The target was a NUDIX hydrolase from Actinomycetes.

Target sequence: MYKPSLWPVSVKGVALDSKDRVLLLKNERSEWELPGGRLEVGAEGGGSAPADDSPTKALEREIAEETGWVVTAGTELAGGTWIYEPLPGRRVLIVTYGCTVLTPDRDPALSHEHKEIGLFRRSEVDALNMPVGYKQSIAAWYGHPQR

Starting minibinder sequence: MKNTITIENKKGVVYTFEPAGEIEVEQSEDDPNKVSVSLILKQKGSDIALVLTKEVEIKDVPVILKTFASLLSQMDESIENREEIIELLEQ

Modelled complex:
Amino acid sequence: MYKPSLWPVSVKGVALDSKDRVLLLKNERSEWELPGGRLEVGAEGGGSAPADDSPTKALEREIAEETGWVVTAGTELAGGTWIYEPLPGRRVLIVTYGCTVLTPDRDPALSHEHKEIGLFRRSEVDALNMPVGYKQSIAAWYGHPQR
Amino acid sequence: MKNTITIENKKGVVYTFEPAGEIEVEQSEDDPNKVSVSLILKQKGSDIALVLTKEVEIKDVPVILKTFASLLSQMDESIENREEIIELLEQ
């Protein structure tokens, strides 16, 4: 049954390379976004997509699939949970985690799901064509004591 | 998350549920700072589905997601309404 007032949860991660640059992906609307994706609760829709143990494990898997980076996701970011409406009437609840990159010197690899991948210094982020919720989440991670 | 959750009543009857679909969010009609976060569980072998819903402030959704993950790990200590679920299943 279609329920147009319901929307999914997406888990997103702020991950920095060894040069303190944030990893971003360019989507089909030519906007920059944090890596991650919809939170799936089982393999019900696909036999090759195993259930993740937690939201952070789902995020770690999504980042590896999208970019080739291995991360540990753990820190829920203040201001990182927000309602994103990329198109009128289409909403996604974004939940954002700070990530520790275990492969910080590895060049990221673009997947077929996105148009472009980029590494940006903190000073470059505010000028990007990117929703404010992602910009706020990035700022929160850079200022986080556990970074 | 794990594929199944089991609940056993005092008579040893086992009910098995599995998640169906994605975590779903609906904005509260009365409070723009709150959302309802739902986990849908389908009983294996039946048309019965249970919808576990929590209404929370948007900032607290990550806590609810952790609670749902604990439930799906089949750890009984994570289920706050276990007795209520058993009563509904035994009607």
């Amino acid at each position: 049954m279609y329920k147009p007032s319901l929307w999914p949860v997406s888990v997103k991660g702020v991950a920095l390379d060894s040069k303190d640059r944030v990893l971003l992906l360019k989507n089909e609307r030519s906007e920059w976004e944090l890596p991650g994706g919809r939170l799936e609760v089982g393999a019900e829709g696909g036999g090759s997509a195993p259930a993740d143990d937690s939201p952070t494990k789902a995020l770690e898997r999504e980042i590896a699939e999208e970019t080739g980076w291995v991360v540990t996701a753990g820190t829920e970011l203040a201001g990182g949970t927000w309602i994103y409406e990329p198109l009128p009437g289409r909403r996604v609840l974004i939940v954002t985690y700070g990530c520790t990159v275990l492969t910080p010197d590895r060049d990221p690899a673009l997947s077929h799901e996105h148009k472009e991948i980029g590494l940006f210094r903190r000073s470059e982020v505010d000028a990007l064509n990117m929703p404010v919720g992602y910009k706020q989440s990035i700022a929160a991670w850079y200022g986080h004591p556990q970074r | 998350m794990k594929n199944t959750i089991t609940i056993e009543n005092k008579k040893g009857v086992v009910y098995t549920f599995e998640p169906a679909g994605e975590i779903e969010v609906e904005q509260s009609e009365d409070d723009p700072n709150k959302v309802s976060v739902s986990l849908i569980l389908k009983q294996k072998g039946s048309d019965i589905a249970l919808v576990l819903t929590k209404e929370v402030e948007i900032k607290d959704v990550p806590v609810i997601l952790k609670t749902f993950a604990s439930l799906l790990s089949q750890m009984d200590e994570s289920i706050e309404n276990r007795e209520e679920i058993i009563e509904l299943l035994e009607q």

All structures, and all verdicts on whether binding rose, fell or held steady, were computed rather than measured.

## Step 1: Leu65

Lysine in place of the binder's Leu65 was predicted to destabilize the complex severely. The leucine had rested against the target's Leu39, Pro55 and Val95, a nonpolar patch probably ill suited to a charge, and the variant could not be placed reliably. The starting design remained the template, the best design so far.

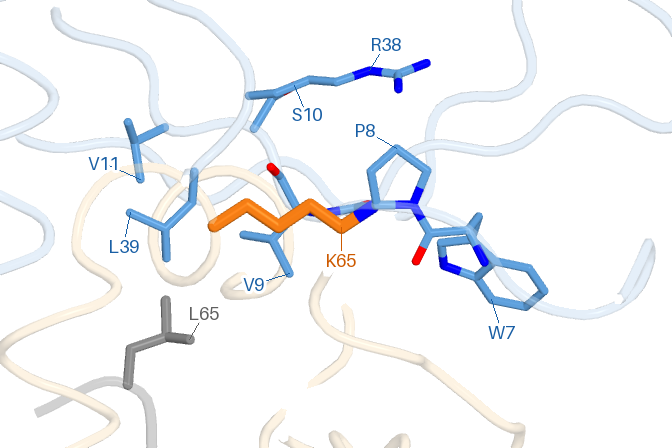
Lysine (orange) in place of Leu65 (gray), overlaid on the earlier pose near target Val9, Arg38 and Leu39 (blue). Here and below, any dashes link polar atoms that lie close in one sampled model; the text counts only contacts that most of the models share.

## Step 2: Met1

Leucine in place of Met1 left predicted binding essentially unchanged and was not kept. A backbone hydrogen bond to target Asp52 gave way to a glancing contact with target Pro50, suggesting that this terminal bond mattered little.

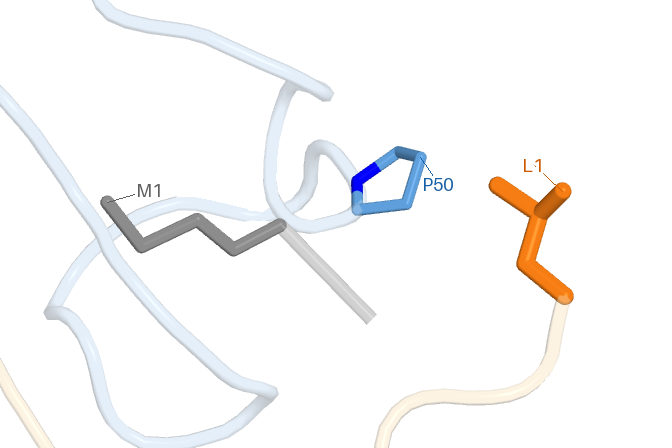
Leucine in place of Met1 near target Pro50, with the old binder overlaid on the new pose.

## Step 3: Val35

Leucine in place of Val35 came out level in the prediction and was set aside. Both side chains lay against target Leu93, and contacts gained elsewhere were accompanied by others lost.

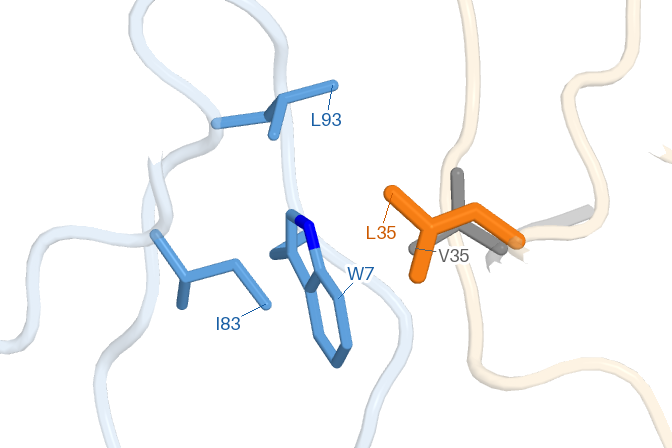
Leucine in place of Val35, with target Trp7, Ile83 and Leu93.

## Step 4: Ile58

Phenylalanine in place of Ile58 made a far poorer predicted binder. The isoleucine had reached from a helix to the target's Thr81 and Ile83. No dependable binding mode emerged, perhaps because a rigid ring did not fit against that strand.

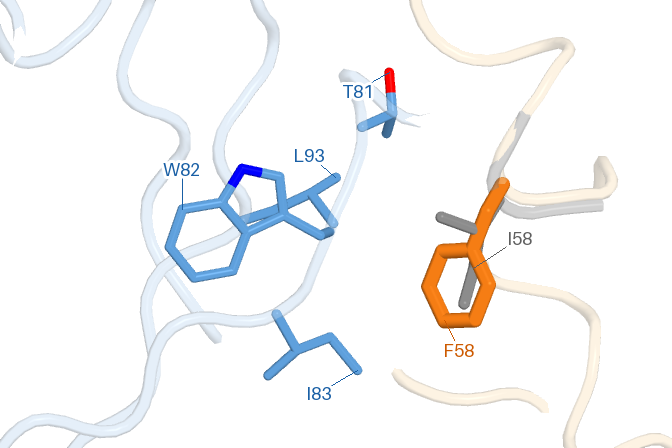
Phenylalanine in place of Ile58, with target Thr81, Trp82 and Ile83.

## Step 5: Gln27

With lysine in place of Gln27, the modelled interface deteriorated. Contact with target Trp7 survived, but binder Ile23 and Leu39 drew away from target Val9 and Val41, respectively. A positive charge may have been unwelcome near the target's Arg91.

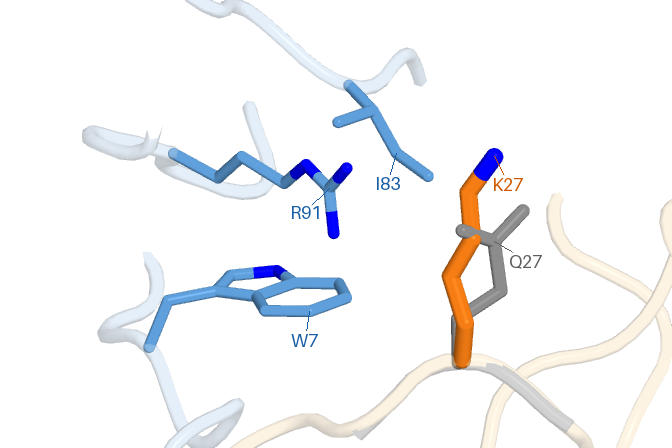
Lysine in place of Gln27, with target Trp7, Ile83 and Arg91.

## Step 6: Val25 and Gln27

Phenylalanine in place of Val25, together with glutamate in place of Gln27, was predicted to stabilize the complex and gave a new template. The valine had touched only Trp7 and Leu93 on the target. Phenylalanine kept these and the backbone hydrogen bond to Trp7, while also reaching target Pro8, Val9, Ile83, Arg91 and Val92.

Binder residue 27 left target Trp7 for Ile83 and formed a salt bridge with target Arg91. Binder Ile23 also gained backbone hydrogen bonds to target Val9 and Leu39. Fuller packing and charge pairing both plausibly helped, but this step could not separate them.

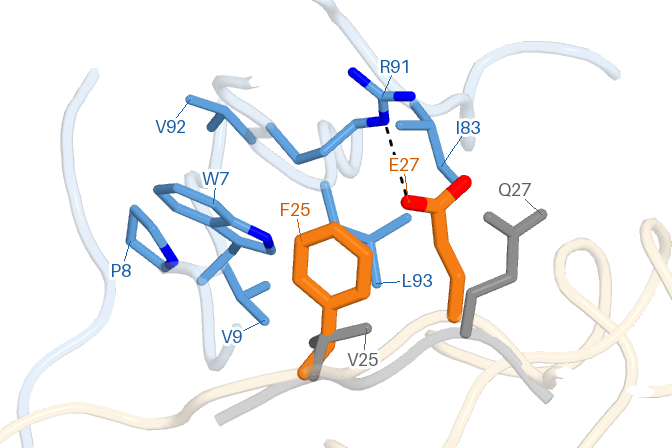
Phenylalanine in place of Val25 and glutamate in place of Gln27, with target Trp7, Ile83 and Arg91.

## Step 7: Leu65 and Ala69

Valine in place of Leu65 and arginine in place of Ala69 came out far behind in the prediction, with no trustworthy placement. Valine may have fallen short of the leucine's nonpolar patch, or arginine may have crowded target Ser54, where the small alanine had sat.

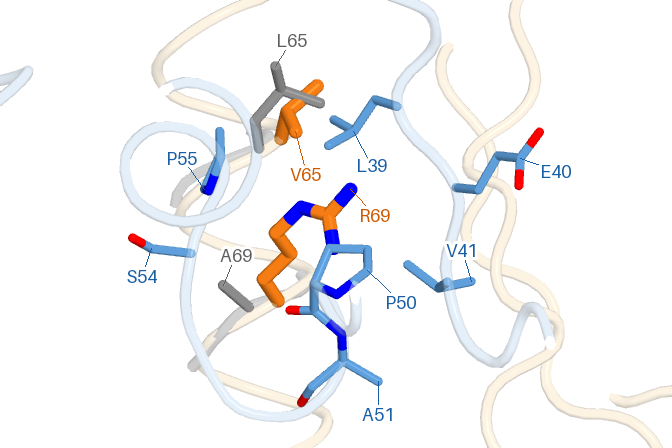
Valine in place of Leu65 and arginine in place of Ala69, overlaid on the earlier pose near target Leu39, Ser54 and Pro55.

## Step 8: Glu24 and Phe25

Leucine in place of Glu24 with alanine in place of Phe25 gave a poorer predicted binder. Leucine preserved the contact with target Leu6. Alanine kept the backbone hydrogen bond but reached only target Trp7 and Leu93, making the missing ring the likelier cause.

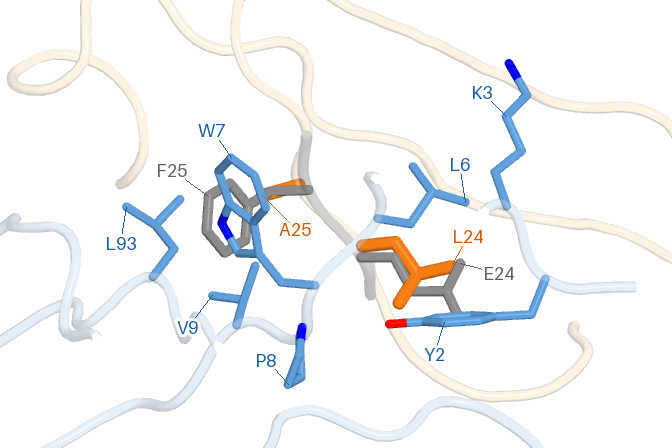
Leucine in place of Glu24 and alanine in place of Phe25, with target Leu6, Trp7 and Leu93.

## Step 9: Glu24

On its own, leucine in place of Glu24 made no appreciable difference to the prediction, and the template stood. It touched target Trp7 as well as Leu6, without evident benefit. This pointed to the alanine as the source of the previous setback.

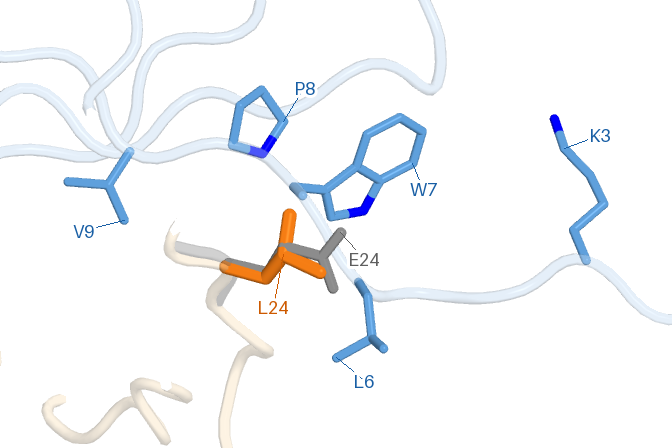
Leucine in place of Glu24, with target Leu6 and Trp7.

## Step 10: Leu39

With methionine in place of the binder's Leu39, the modelled interface improved, and the substitution was carried forward. Either residue only grazed target Val41, so the effect was probably indirect. Binder Phe68 gained contacts with target Leu39 and Val41, and binder Pro62 with target Thr81, while binder Leu65 left its patch. The flexible methionine may have let the helices settle differently.

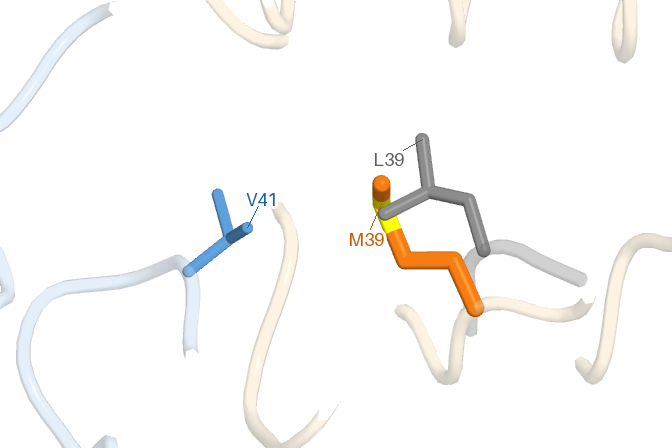
Methionine in place of binder Leu39, with target Val41.

## Step 11: Phe25

Tyrosine in place of Phe25 was predicted to destabilize the complex. The ring kept all its target partners except Arg91. The added hydroxyl may have been costly to bury in these largely nonpolar surroundings.

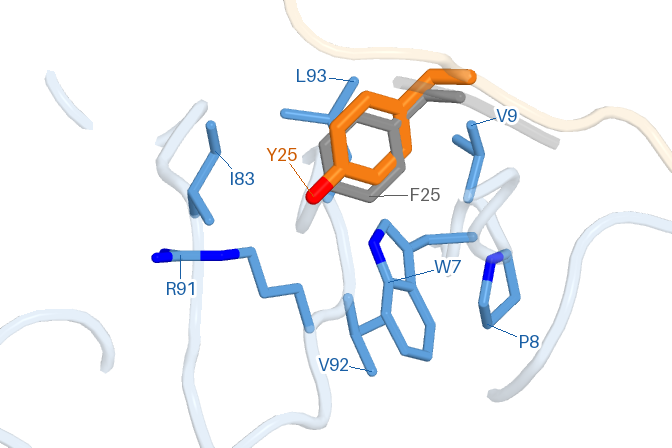
Tyrosine in place of Phe25, with target Trp7, Arg91 and Leu93.

## Step 12: Ile23 and Phe25

Phenylalanine in place of Ile23 and valine in place of Phe25 produced a much poorer predicted binder. Residue 23 still touched target Val9, Leu39 and Val41 but lost both backbone hydrogen bonds, and valine reached only target Trp7 and Leu93. A ring at position 23 evidently could not make up for the one removed at 25.

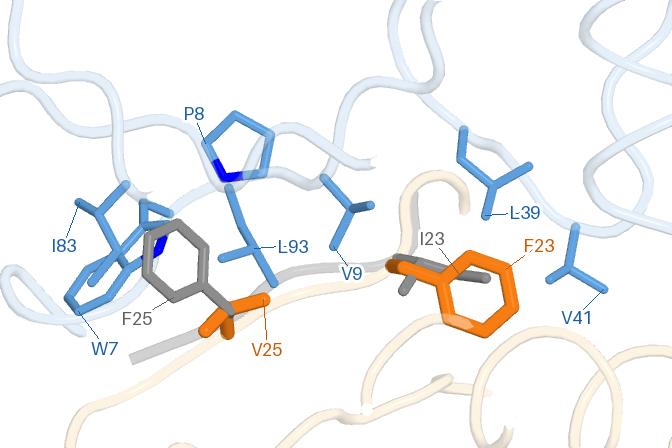
Phenylalanine in place of Ile23 and valine in place of Phe25, with target Trp7, Val9 and Leu39.

## Step 13: Phe25

Isoleucine in place of Phe25 came out behind in the prediction. It retained target Trp7, Val9 and Leu93 but lost the ring's other partners, and binder Ile23 lost its backbone hydrogen bonds. Hydrophobicity alone seemed insufficient: the ring's shape may also have held the neighbouring loop in position.

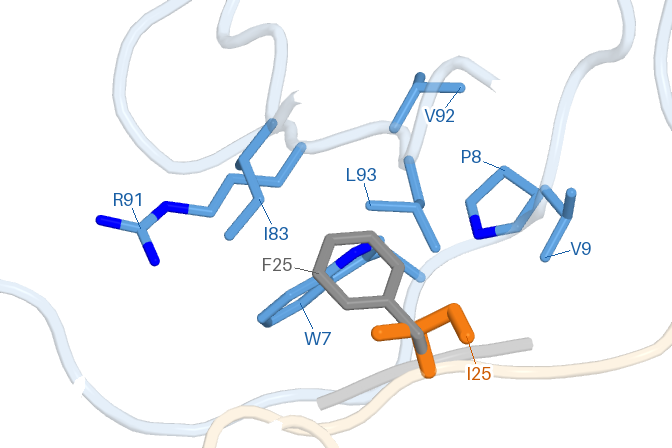
Isoleucine in place of Phe25, with target Trp7, Val9 and Leu93.

## Step 14: Met39 and Ile58

Tyrosine in place of Met39 plus serine in place of Ile58 was predicted to destabilize the complex greatly, leaving its arrangement uncertain. Small, polar serine probably could not cover target Thr81 and Ile83 as isoleucine had, although the bulky tyrosine may have shared the blame.

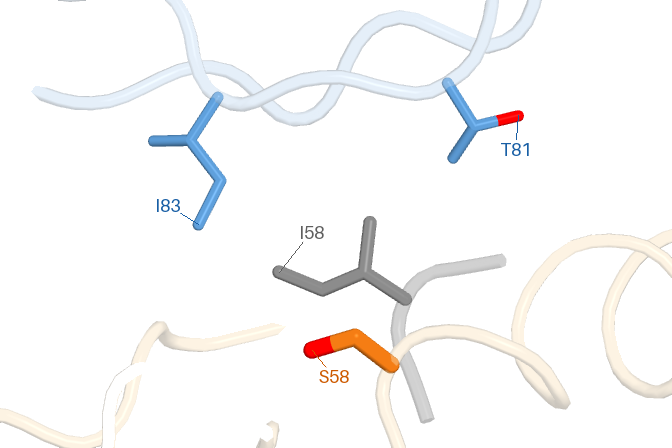
Serine in place of Ile58, overlaid on the earlier pose near target Thr81 and Ile83.

## Step 15: Ile23 and Ile58

Serine in place of Ile23 and valine in place of Ile58 fell far behind in the prediction, yielding no credible complex. Both removed nonpolar bulk, the first from beside target Val9, Leu39 and Val41, the second from beside target Thr81 and Ile83. Either loss could have been responsible.

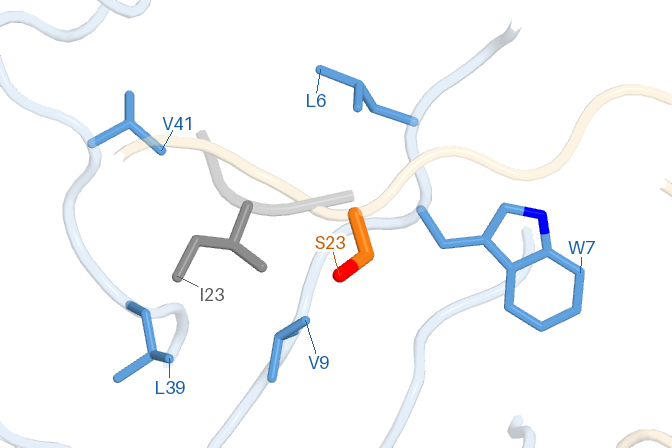
Serine in place of Ile23, with target Val9, Leu39 and Val41.

## Step 16: Ala20

Aspartate in place of Ala20 made a better predicted binder, which became the template. Alanine had brushed target Val41, and aspartate skimmed Gly42 and Ala43 of the same target loop too. Such faint contacts did not explain the gain.

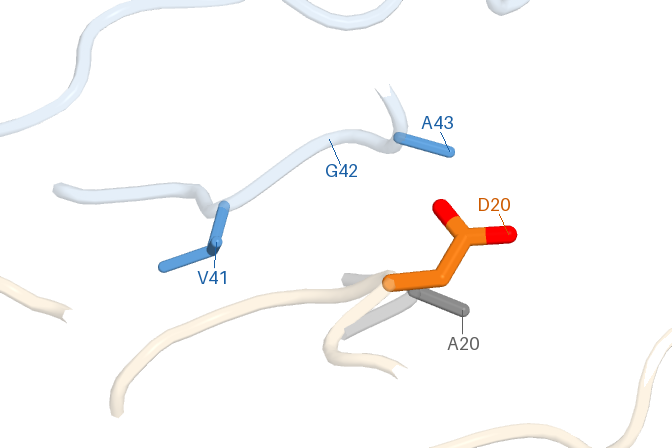
Aspartate in place of Ala20, with target Val41, Gly42 and Ala43.

## Step 17: Pro19 and Ile23

With isoleucine in place of Pro19 and glycine in place of Ile23, the modelled interface deteriorated sharply, and the binder found no convincing position. Both original residues had leaned on target Val41. Glycine removed a side chain that also met target Val9 and Leu39, and both substitutions may have loosened the backbone.

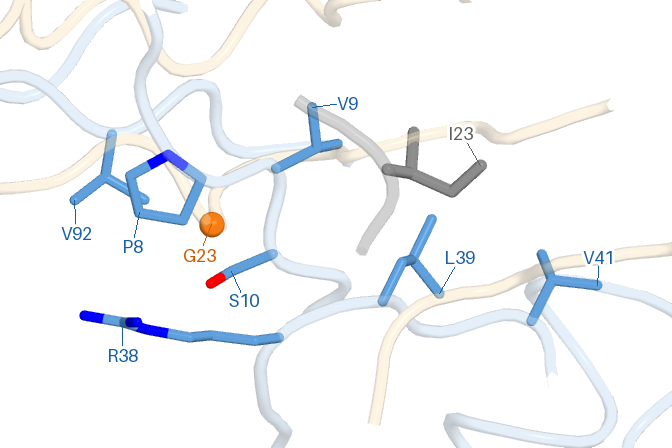
Glycine in place of Ile23, overlaid on the earlier pose near target Val9, Leu39 and Val41.

## Step 18: Phe25

Isoleucine in place of Phe25, now on the template carrying Asp20, came out far behind in the prediction. Its reach again shrank to target Trp7, Val9 and Leu93. Binder Ile23 lost its hydrogen bond to target Val9, and binder Glu27 its contact with target Ile83, again suggesting that the ring supported its neighbours.

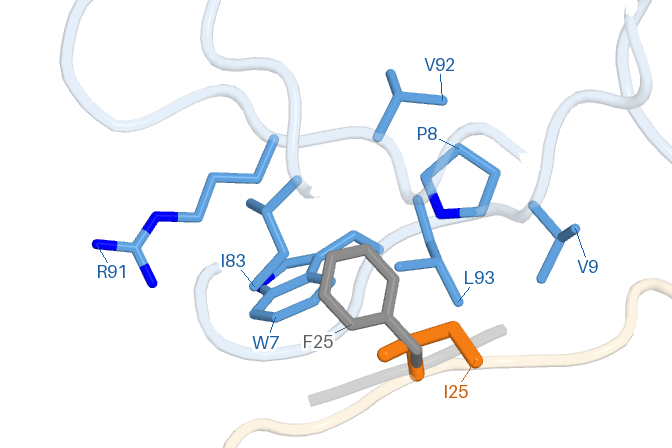
Isoleucine in place of Phe25, with target Val9, Ile83 and Leu93.

## Step 19: Lys66

Glutamine in place of Lys66 was neutral in the prediction and was not adopted. Both residues made only marginal contact with target Ser54 and Pro55, so the charge probably contributed little.

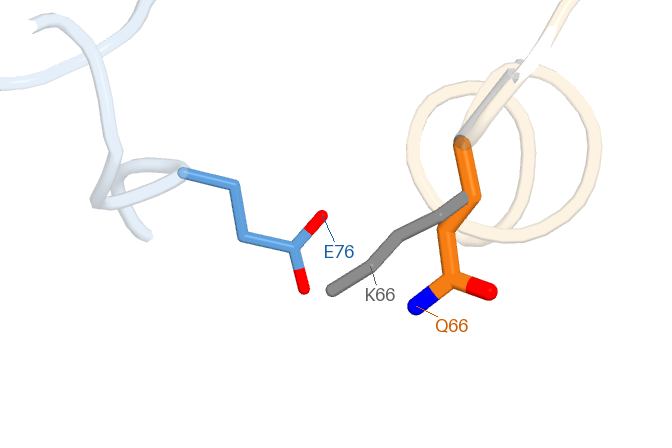
Glutamine in place of Lys66, with target Glu76.

## What the predictions favored

The best design came from step 16 and was a far better predicted binder than the start. It carried Asp20, Phe25, Glu27 and Met39, and its interface was modelled with confidence.

Final sequence: MKNTITIENKKGVVYTFEPDGEIEFEESEDDPNKVSVSMILKQKGSDIALVLTKEVEIKDVPVILKTFASLLSQMDESIENREEIIELLEQ

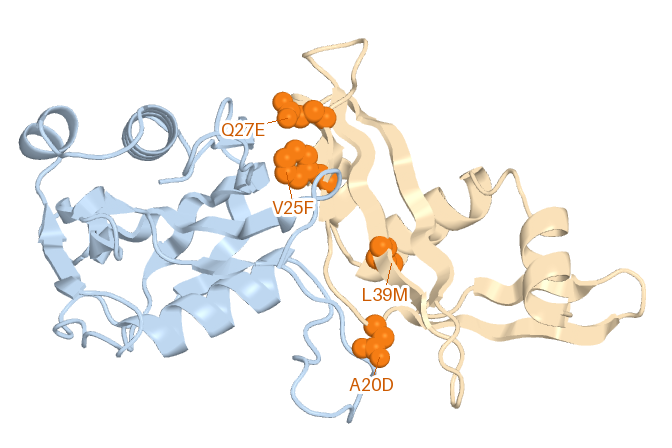
The final complex, with the target pale blue, the binder pale orange and the substituted side chains as orange spheres.

The predictions favored a binder that hydrogen-bonded to the target's backbone and covered the adjoining nonpolar surface with well-fitted side chains. Binder position 25 called for phenylalanine, which did better than both isoleucine and tyrosine. Beside it, binder Ile23 supplied aliphatic packing and backbone bonds to target Val9 and Leu39, while an acidic residue at 27 paired with target Arg91.

On the binder's helices, nonpolar Ile58, Val61 and Pro62 gathered around target Thr81, and aromatic Phe68 spanned target Leu39, Val41 and residues 52 to 55. Methionine at binder position 39 and aspartate at 20 were preferred despite little direct contact. The predictions disfavored lysine at 27 or 65, phenylalanine at 58, and every paired substitution that replaced binder Ile23 or shrank binder Ile58.